# Fitting an antibody to a phage head-tail connector protein

How do you grip a surface where charged and greasy side chains sit side by side? Nonpolar patches need close packing, while nearby charges need either a partner or access to water. That is the problem posed by this largely helical site on a head-tail connector protein from a Bacillaceae phage.

The target: MPITTVVNVKAVIGSKYKDDRIIALIPMVENDIRSYCNDSFAEGIPEEYELNAIKMIQFHLENKAGLTNEGLSRHSVGYSTEYPKSITRGLKRKLVW

The starting antibody Fv: VH: QVQLVQSGAEVKKPGSSVKVSCKASGGNFEDFIISWVRQAPGQGLEWMGWILPGENAANYAQKFQGRVIITADESSNTAYMELNSLKSEDTAVYYCAKKKDDDDDDDDGDFDGALDIWGQGTMVTVSS VL: DIVLTQTPLSLPVSLGDQASISCRSSQSVVDKYGYTYLHWYLQKPGQSPKLLIYKDSNRASGVPDRFSGSGSGTDFTLKISRVEAEDLGVYFCSQVDDPLEYTFGAGTKLELK

The predicted pose of the binder on its target:
Amino acid sequence: MPITTVVNVKAVIGSKYKDDRIIALIPMVENDIRSYCNDSFAEGIPEEYELNAIKMIQFHLENKAGLTNEGLSRHSVGYSTEYPKSITRGLKRKLVW
Amino acid sequence: QVQLVQSGAEVKKPGSSVKVSCKASGGNFEDFIISWVRQAPGQGLEWMGWILPGENAANYAQKFQGRVIITADESSNTAYMELNSLKSEDTAVYYCAKKKDDDDDDDDGDFDGALDIWGQGTMVTVSS
Amino acid sequence: DIVLTQTPLSLPVSLGDQASISCRSSQSVVDKYGYTYLHWYLQKPGQSPKLLIYKDSNRASGVPDRFSGSGSGTDFTLKISRVEAEDLGVYFCSQVDDPLEYTFGAGTKLELK
């Protein structure tokens, strides 16, 4: 079950982006949340993180030009996007001992 | 008309890697979702992953996570699929395919997901 | 994960026969993420798969009206009213689950008796 939907994303950030762009970003931001929290969320990502996911999607849609110019994809180096703290606020990190 | 043209057949040894290309013509490549699907001889279709070049966003089937890398080059309108640590079980025809555009832009974001344009396929043979 | 079960796996026919191919989904996806549609592909010998039916029942461009798709939920059917030689090949059903994860049935081979 995805953390959000195209409908919910558009309700928050408007309808100026193509649905396919939003759809493609959903699994990416889910993986970013899992990495940030250090938790696989095998039972699904908590619903309270939906707004964090939507803001992450908005960040990508509004900032894609800078990422394209680096010559590396976010997926090709295996590193998560570094988000502003205003977007990651409320995500709880799971410590591994 | 959108067309997808793939690179030629390859023969590989176990343990090596292969990188198959898929060049698009027509349409706006940056907006395509390009899937990679393989078919072992005499077998069915197996989805490997997709990429949306404009967002540099990729997603992979769990079976291939860690072995497959899907990339795109917008300047050449070309998507790539790289499969690492090849085994004889990876002998297959590898297809790229484009997701069909939605018929309606003002709807709910339904997952219709049909693959309407397919490349011609690339045979990859893994043998000692 | 969705599992698609196609029956039969092989369907011998004579030209002019009516043919019917079934695809059963292991689960029905409805509600807040929308309905998960079923698609049909035909792979003729030596060719790439081609989209035949999308969103359960819509014929792709250039597909003759002797092909029809029906069903909903978990049970889907592809029918060919009069089989022609160009219809021979392997038929695959497919569904896409969240988010854009593809599943294919094992295929049904339509072949001459």

HC and LC mark the antibody's heavy and light chains, each numbered sequentially, and unprefixed residues belong to the target. All structures and binding changes here come from computation, not experiment. Each design is compared with the current lead, initially the starting antibody.

## HC N56→G

HC N56, in CDR-H2, only grazes M28 and H75. Is predicted binding worse or better with glycine? Neither: it is about the same, so the starting antibody stays.

Glycine still brushes H75, and the antibody shifts, gaining backbone hydrogen bonds to R21 but losing a salt bridge there. The asparagine probably contributes little.

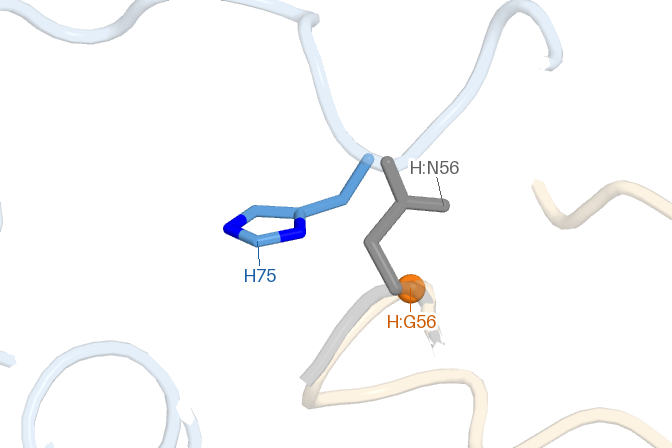
HC N56→G near H75, with the old binder laid onto the new pose, the old side chain gray, the new orange and the target blue. Only one of the repeated predictions is pictured each time, with dashes for its possible hydrogen bonds; a bond that most other predictions lack is treated as absent in the text.

## HC L52→I

HC L52, also in CDR-H2, rests against D20, R21 and A24. What's the computed verdict on isoleucine? Unfavorable: binding weakens, and leucine stays.

No reliable pose emerges to explain why. Isoleucine branches closer to the backbone, which may fit poorly against this helix.

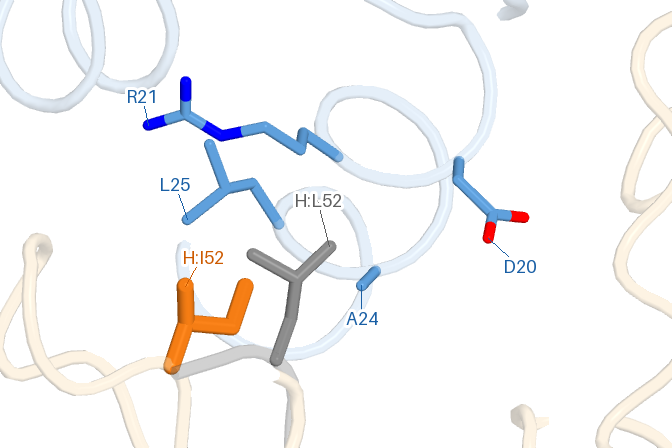
HC L52→I beside D20, R21, A24 and L25.

## HC E55→Y

HC E55, in the same loop, forms a salt bridge with R21 and touches L25. Is modelled binding better with tyrosine, or not? Better, yes, and this becomes the current lead.

Tyrosine gives up the salt bridge but keeps L25 and reaches H60, L61 and K64. Elsewhere, HC E30 pairs with K64, and some acid-to-acid crowding near D19 and D20 eases. A broad ring across this partly nonpolar patch seems worth more than the original charge pair.

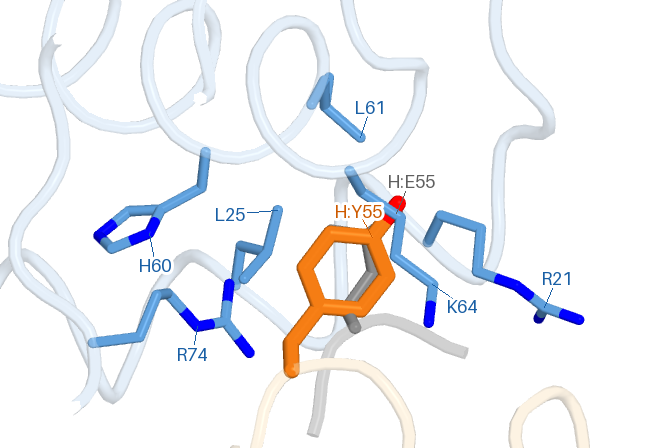
HC E55→Y among R21, L25, H60, L61 and K64.

## LC L100→M

LC L100, in CDR-L3, leans on I23. If we introduce methionine, does predicted binding go down? No, it goes up, and the replacement joins the current lead.

Methionine touches both I23 and A24, although LC P99 loses I23. Its longer, flexible side chain probably follows this nonpolar stretch of helix more closely.

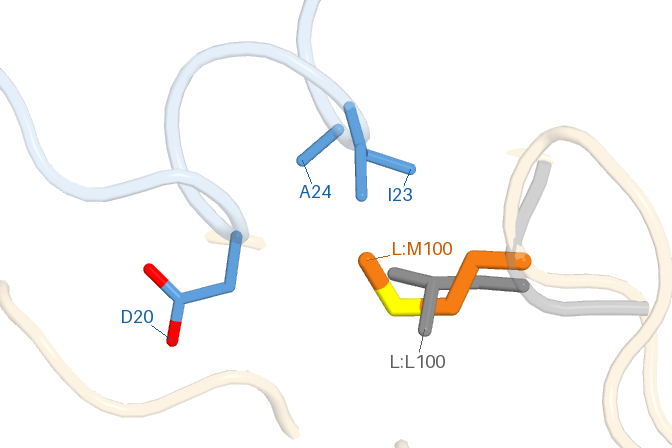
LC L100→M beside D20, I23 and A24.

## HC A57→V

In the current lead, HC A57 of CDR-H2 sits against M28. Does valine improve on it? No, computed binding declines sharply, and alanine stays.

Valine also touches M28, so the contacts don't explain the loss. There may be no room for a branched side chain.

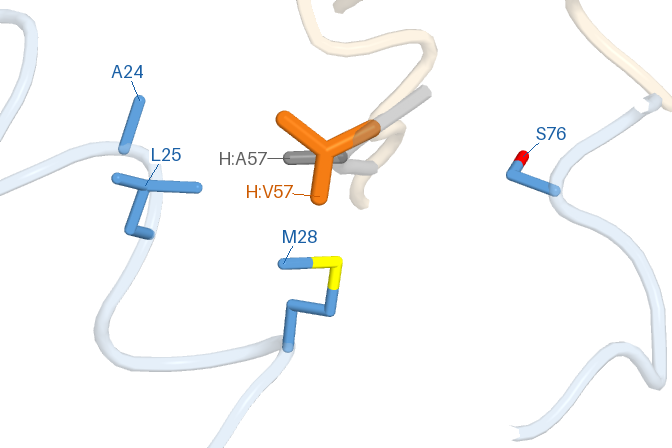
HC A57→V near A24, L25 and M28.

## HC A57→L

What is leucine likely to do in place of that same alanine against M28? Likely diminish binding, and by a lot, so it is not kept.

Leucine maintains the M28 contact, but the antibody moves. HC L52 gains A24 and loses R21, HC W50 leaves P27, and HC Y55 leaves L25. Together with valine, this suggests a tight spot where extra bulk disturbs the fit.

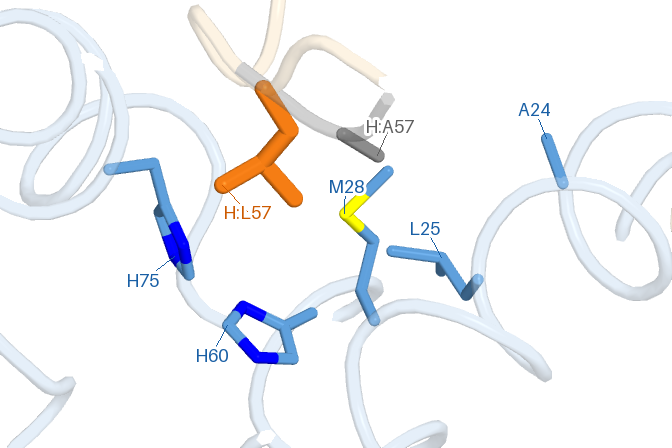
HC A57→L near A24, L25, M28 and H60.

## HC F111→Y

HC F111, in CDR-H3, lies against D20 and I23. Is binding expected to be worse or better with tyrosine? Worse, so the current lead stands.

The ring holds I23 but loses D20. In this setting, the added hydroxyl may nudge it out of position.

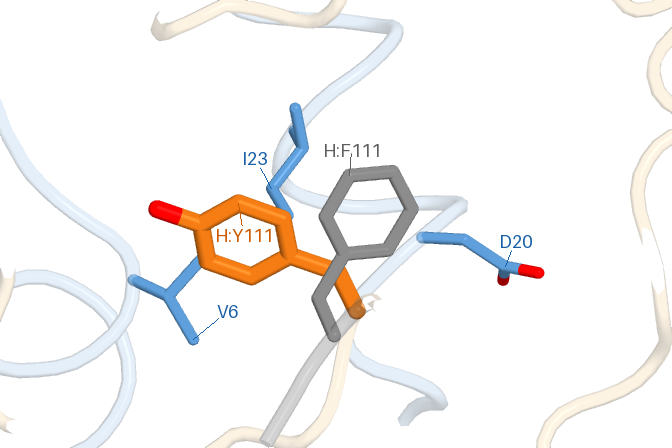
HC F111→Y near V6, D20 and I23.

## HC D110→E

Next door, HC D110 just skims D19. What's the predicted verdict on glutamate? Unfavorable: binding is weaker, and aspartate remains.

The new residue makes a backbone hydrogen bond to D19, and HC D31 regains a salt bridge with R21. Those gains don't account for the outcome, though a longer acid near D19 could carry an electrostatic cost.

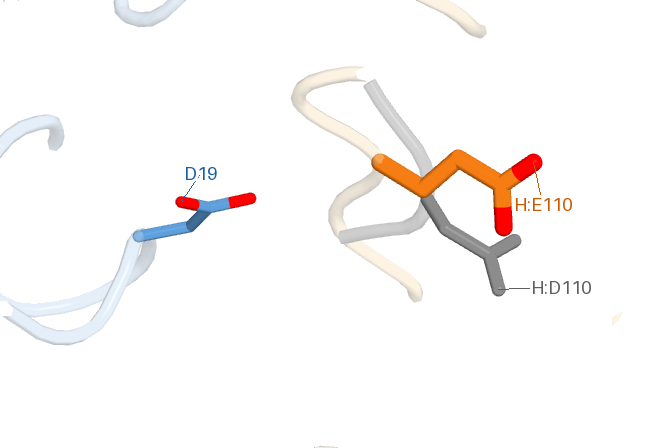
HC D110→E beside D19.

## HC D102→P + HC F111→Y + LC P99→Q

HC D102, in CDR-H3, sits close to the like-charged D20. HC F111 touches D20 and I23, and LC P99, in CDR-L3, touches P27. Is computed binding better after replacing all three, or not? Better, yes, and all three enter the current lead.

HC P102 has no stable target contact, HC Y111 holds both D20 and I23, and LC Q99 meets P2 as the antibody shifts. Relief of repulsion at D20 is a plausible contribution, but no single replacement can take the credit. The tyrosine that scored poorly alone is at least tolerated in this company.

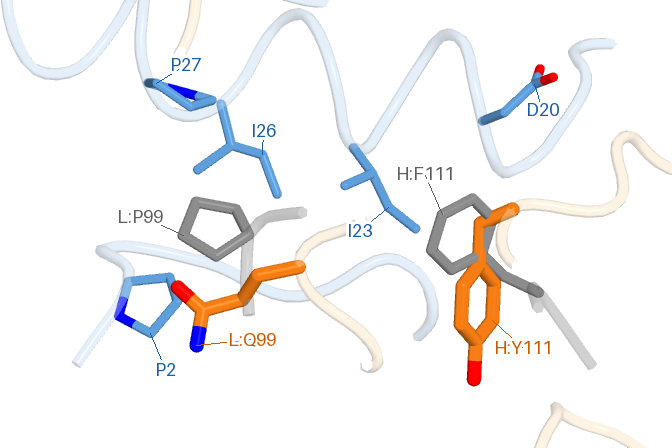
HC F111→Y and LC P99→Q with P2, D20, I23 and P27.

## HC I33→V

HC I33, in CDR-H1, presses against D20. If we trim it to valine, does modelled binding go down? Yes, it drops steeply, so isoleucine stays.

The complex has no dependable pose, leaving the cause uncertain. Losing even one methyl group may loosen the packing around D20.

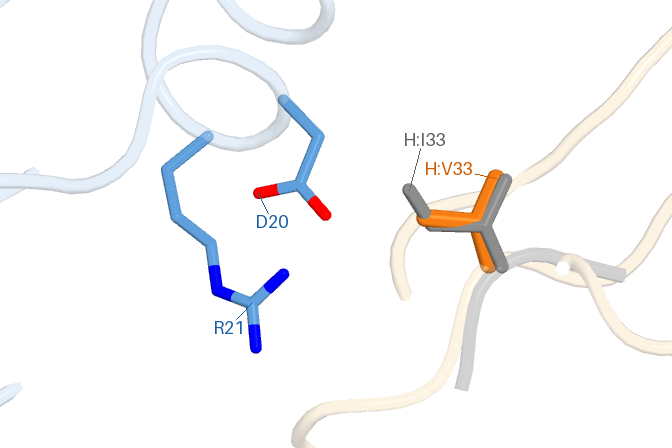
HC I33→V near D20 and R21.

## HC Y55→G

HC Y55 spans L25, H60, L61 and K64. Does glycine improve on the current lead? No, predicted binding falls a long way, and tyrosine is retained.

This design cannot be placed on the target with confidence. Glycine leaves nothing to cover the patch and makes the loop more flexible, and either could matter.

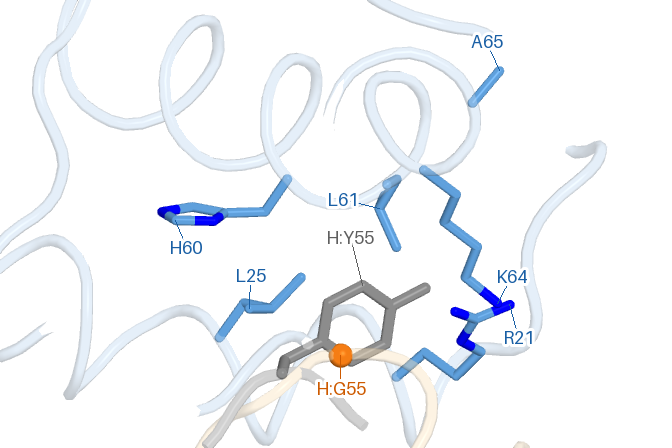
HC Y55→G near L25, H60, L61 and K64.

## HC K99→Y

HC K99, in CDR-H3, forms a salt bridge with D20. What is tyrosine likely to do to binding? Likely weaken it greatly, so lysine stays.

Tyrosine finds no lasting contact, the pose moves, and HC D108 loses its salt bridge with K10. With antibody side chains packed around it, D20 probably needs a positive partner, which a neutral ring cannot supply.

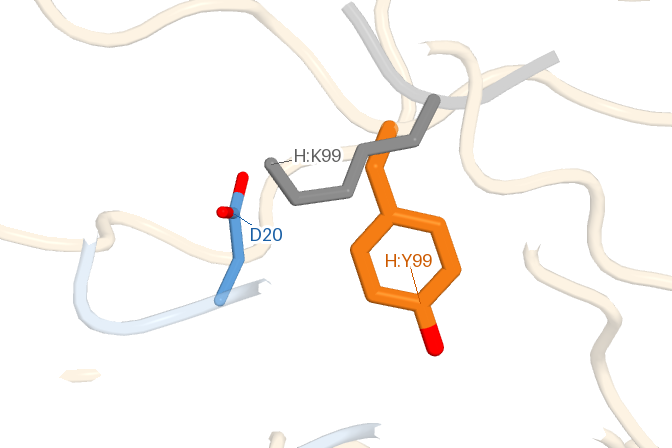
HC K99→Y beside D20.

## HC G54→K + HC Y55→H + HC G109→S

HC G54 has no regular target contact, HC Y55 covers the patch around L25 and H60, and HC G109 lightly brushes K18, D19 and D20. Is predicted binding worse or better with this trio? Much worse, and none is kept.

Histidine retains L25 and H60 but misses L61 and K64. Neither the lysine nor the serine settles against the target, and the HC D108 bridge to K10 disappears. The smaller ring may be responsible, but so may the loss of two glycines that let the loops bend.

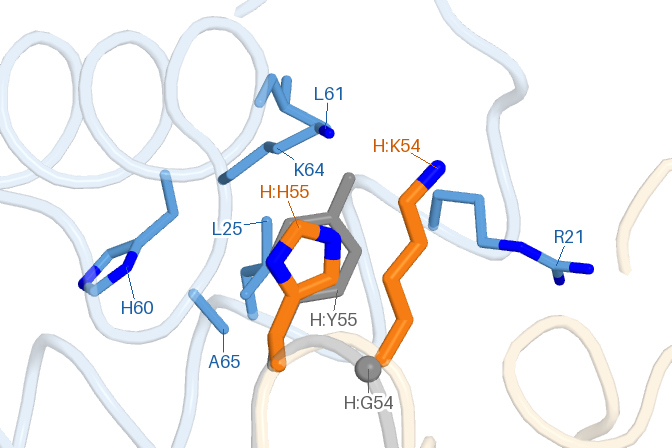
HC Y55→H and HC G54→K near L25, H60, L61 and K64.

## HC W50→L + HC Y55→S + LC D98→I

HC W50, in CDR-H2, rests on A24, HC Y55 covers its usual patch, and LC D98, in CDR-L3, only grazes I23. What's the computed verdict on replacing them together? Strongly unfavorable, so the current lead is unchanged.

In a shifted pose, HC L50 merely brushes M28, and LC I98 meets P2. HC S55 keeps only H60 from the old patch, adding a backbone hydrogen bond to R74. Removing two large rings probably costs packing, though the individual effects cannot be separated.

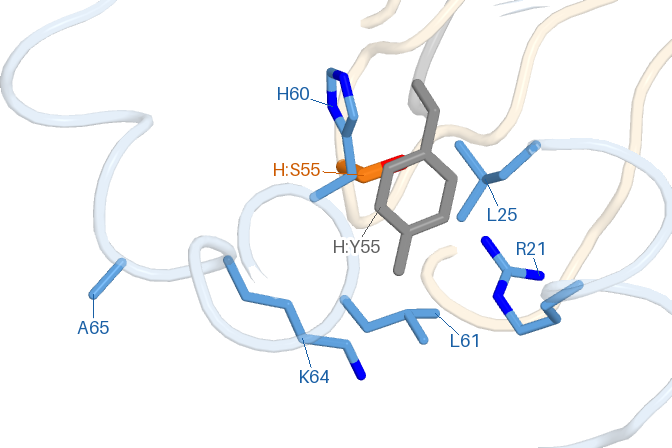
HC Y55→S near L25, H60, L61 and K64.

## LC M100→Y

LC M100 now lies along D20, I23 and A24. Is modelled binding better with tyrosine, or not? It is far worse, and methionine stays.

No trustworthy pose is available. A rigid ring may be too bulky for a space that accepts leucine and suits methionine better.

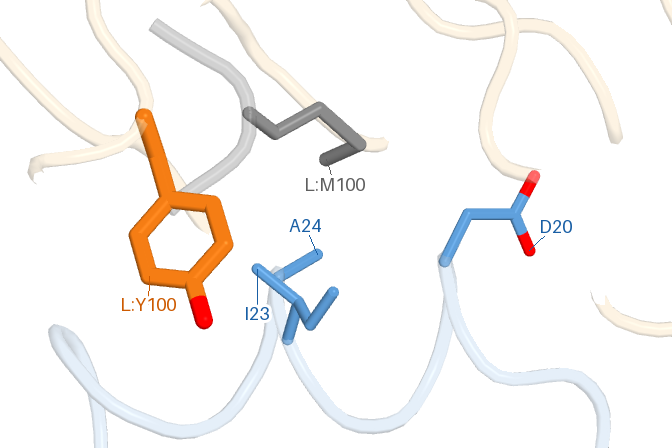
LC M100→Y laid onto the earlier design's pose, near D20, I23 and A24.

## The resulting antibody

The best design carries HC E55→Y + HC D102→P + HC F111→Y + LC P99→Q + LC L100→M. It is predicted to bind far better than the start, with a confidently modelled interface.

Its sequence: VH: QVQLVQSGAEVKKPGSSVKVSCKASGGNFEDFIISWVRQAPGQGLEWMGWILPGYNAANYAQKFQGRVIITADESSNTAYMELNSLKSEDTAVYYCAKKKDPDDDDDDGDYDGALDIWGQGTMVTVSS VL: DIVLTQTPLSLPVSLGDQASISCRSSQSVVDKYGYTYLHWYLQKPGQSPKLLIYKDSNRASGVPDRFSGSGSGTDFTLKISRVEAEDLGVYFCSQVDDQMEYTFGAGTKLELK

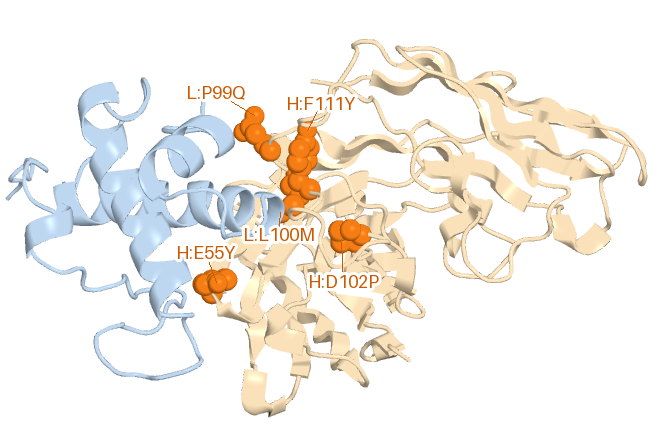
The whole final complex, with the target pale blue, the antibody pale orange and side chains that differ from the start as orange spheres.

## What this target wants

The predictions favor close packing along the helix from D20 to M28: isoleucine at HC 33, leucine at HC 52, a small alanine at HC 57 and a flexible methionine at LC 100. HC W50 and HC Y111 add rings against A24 and I23, though that tyrosine is favored only alongside its companion replacements. They also favor a large aromatic at HC 55 to cover L25, H60, L61 and K64, and a positive charge at HC 99 for D20.

They argue against extra bulk at HC 57, a ring at LC 100, shrinking HC 33 or HC 55, and moving the branch at HC 52. More tentatively, they discourage crowding acids against D19 and D20.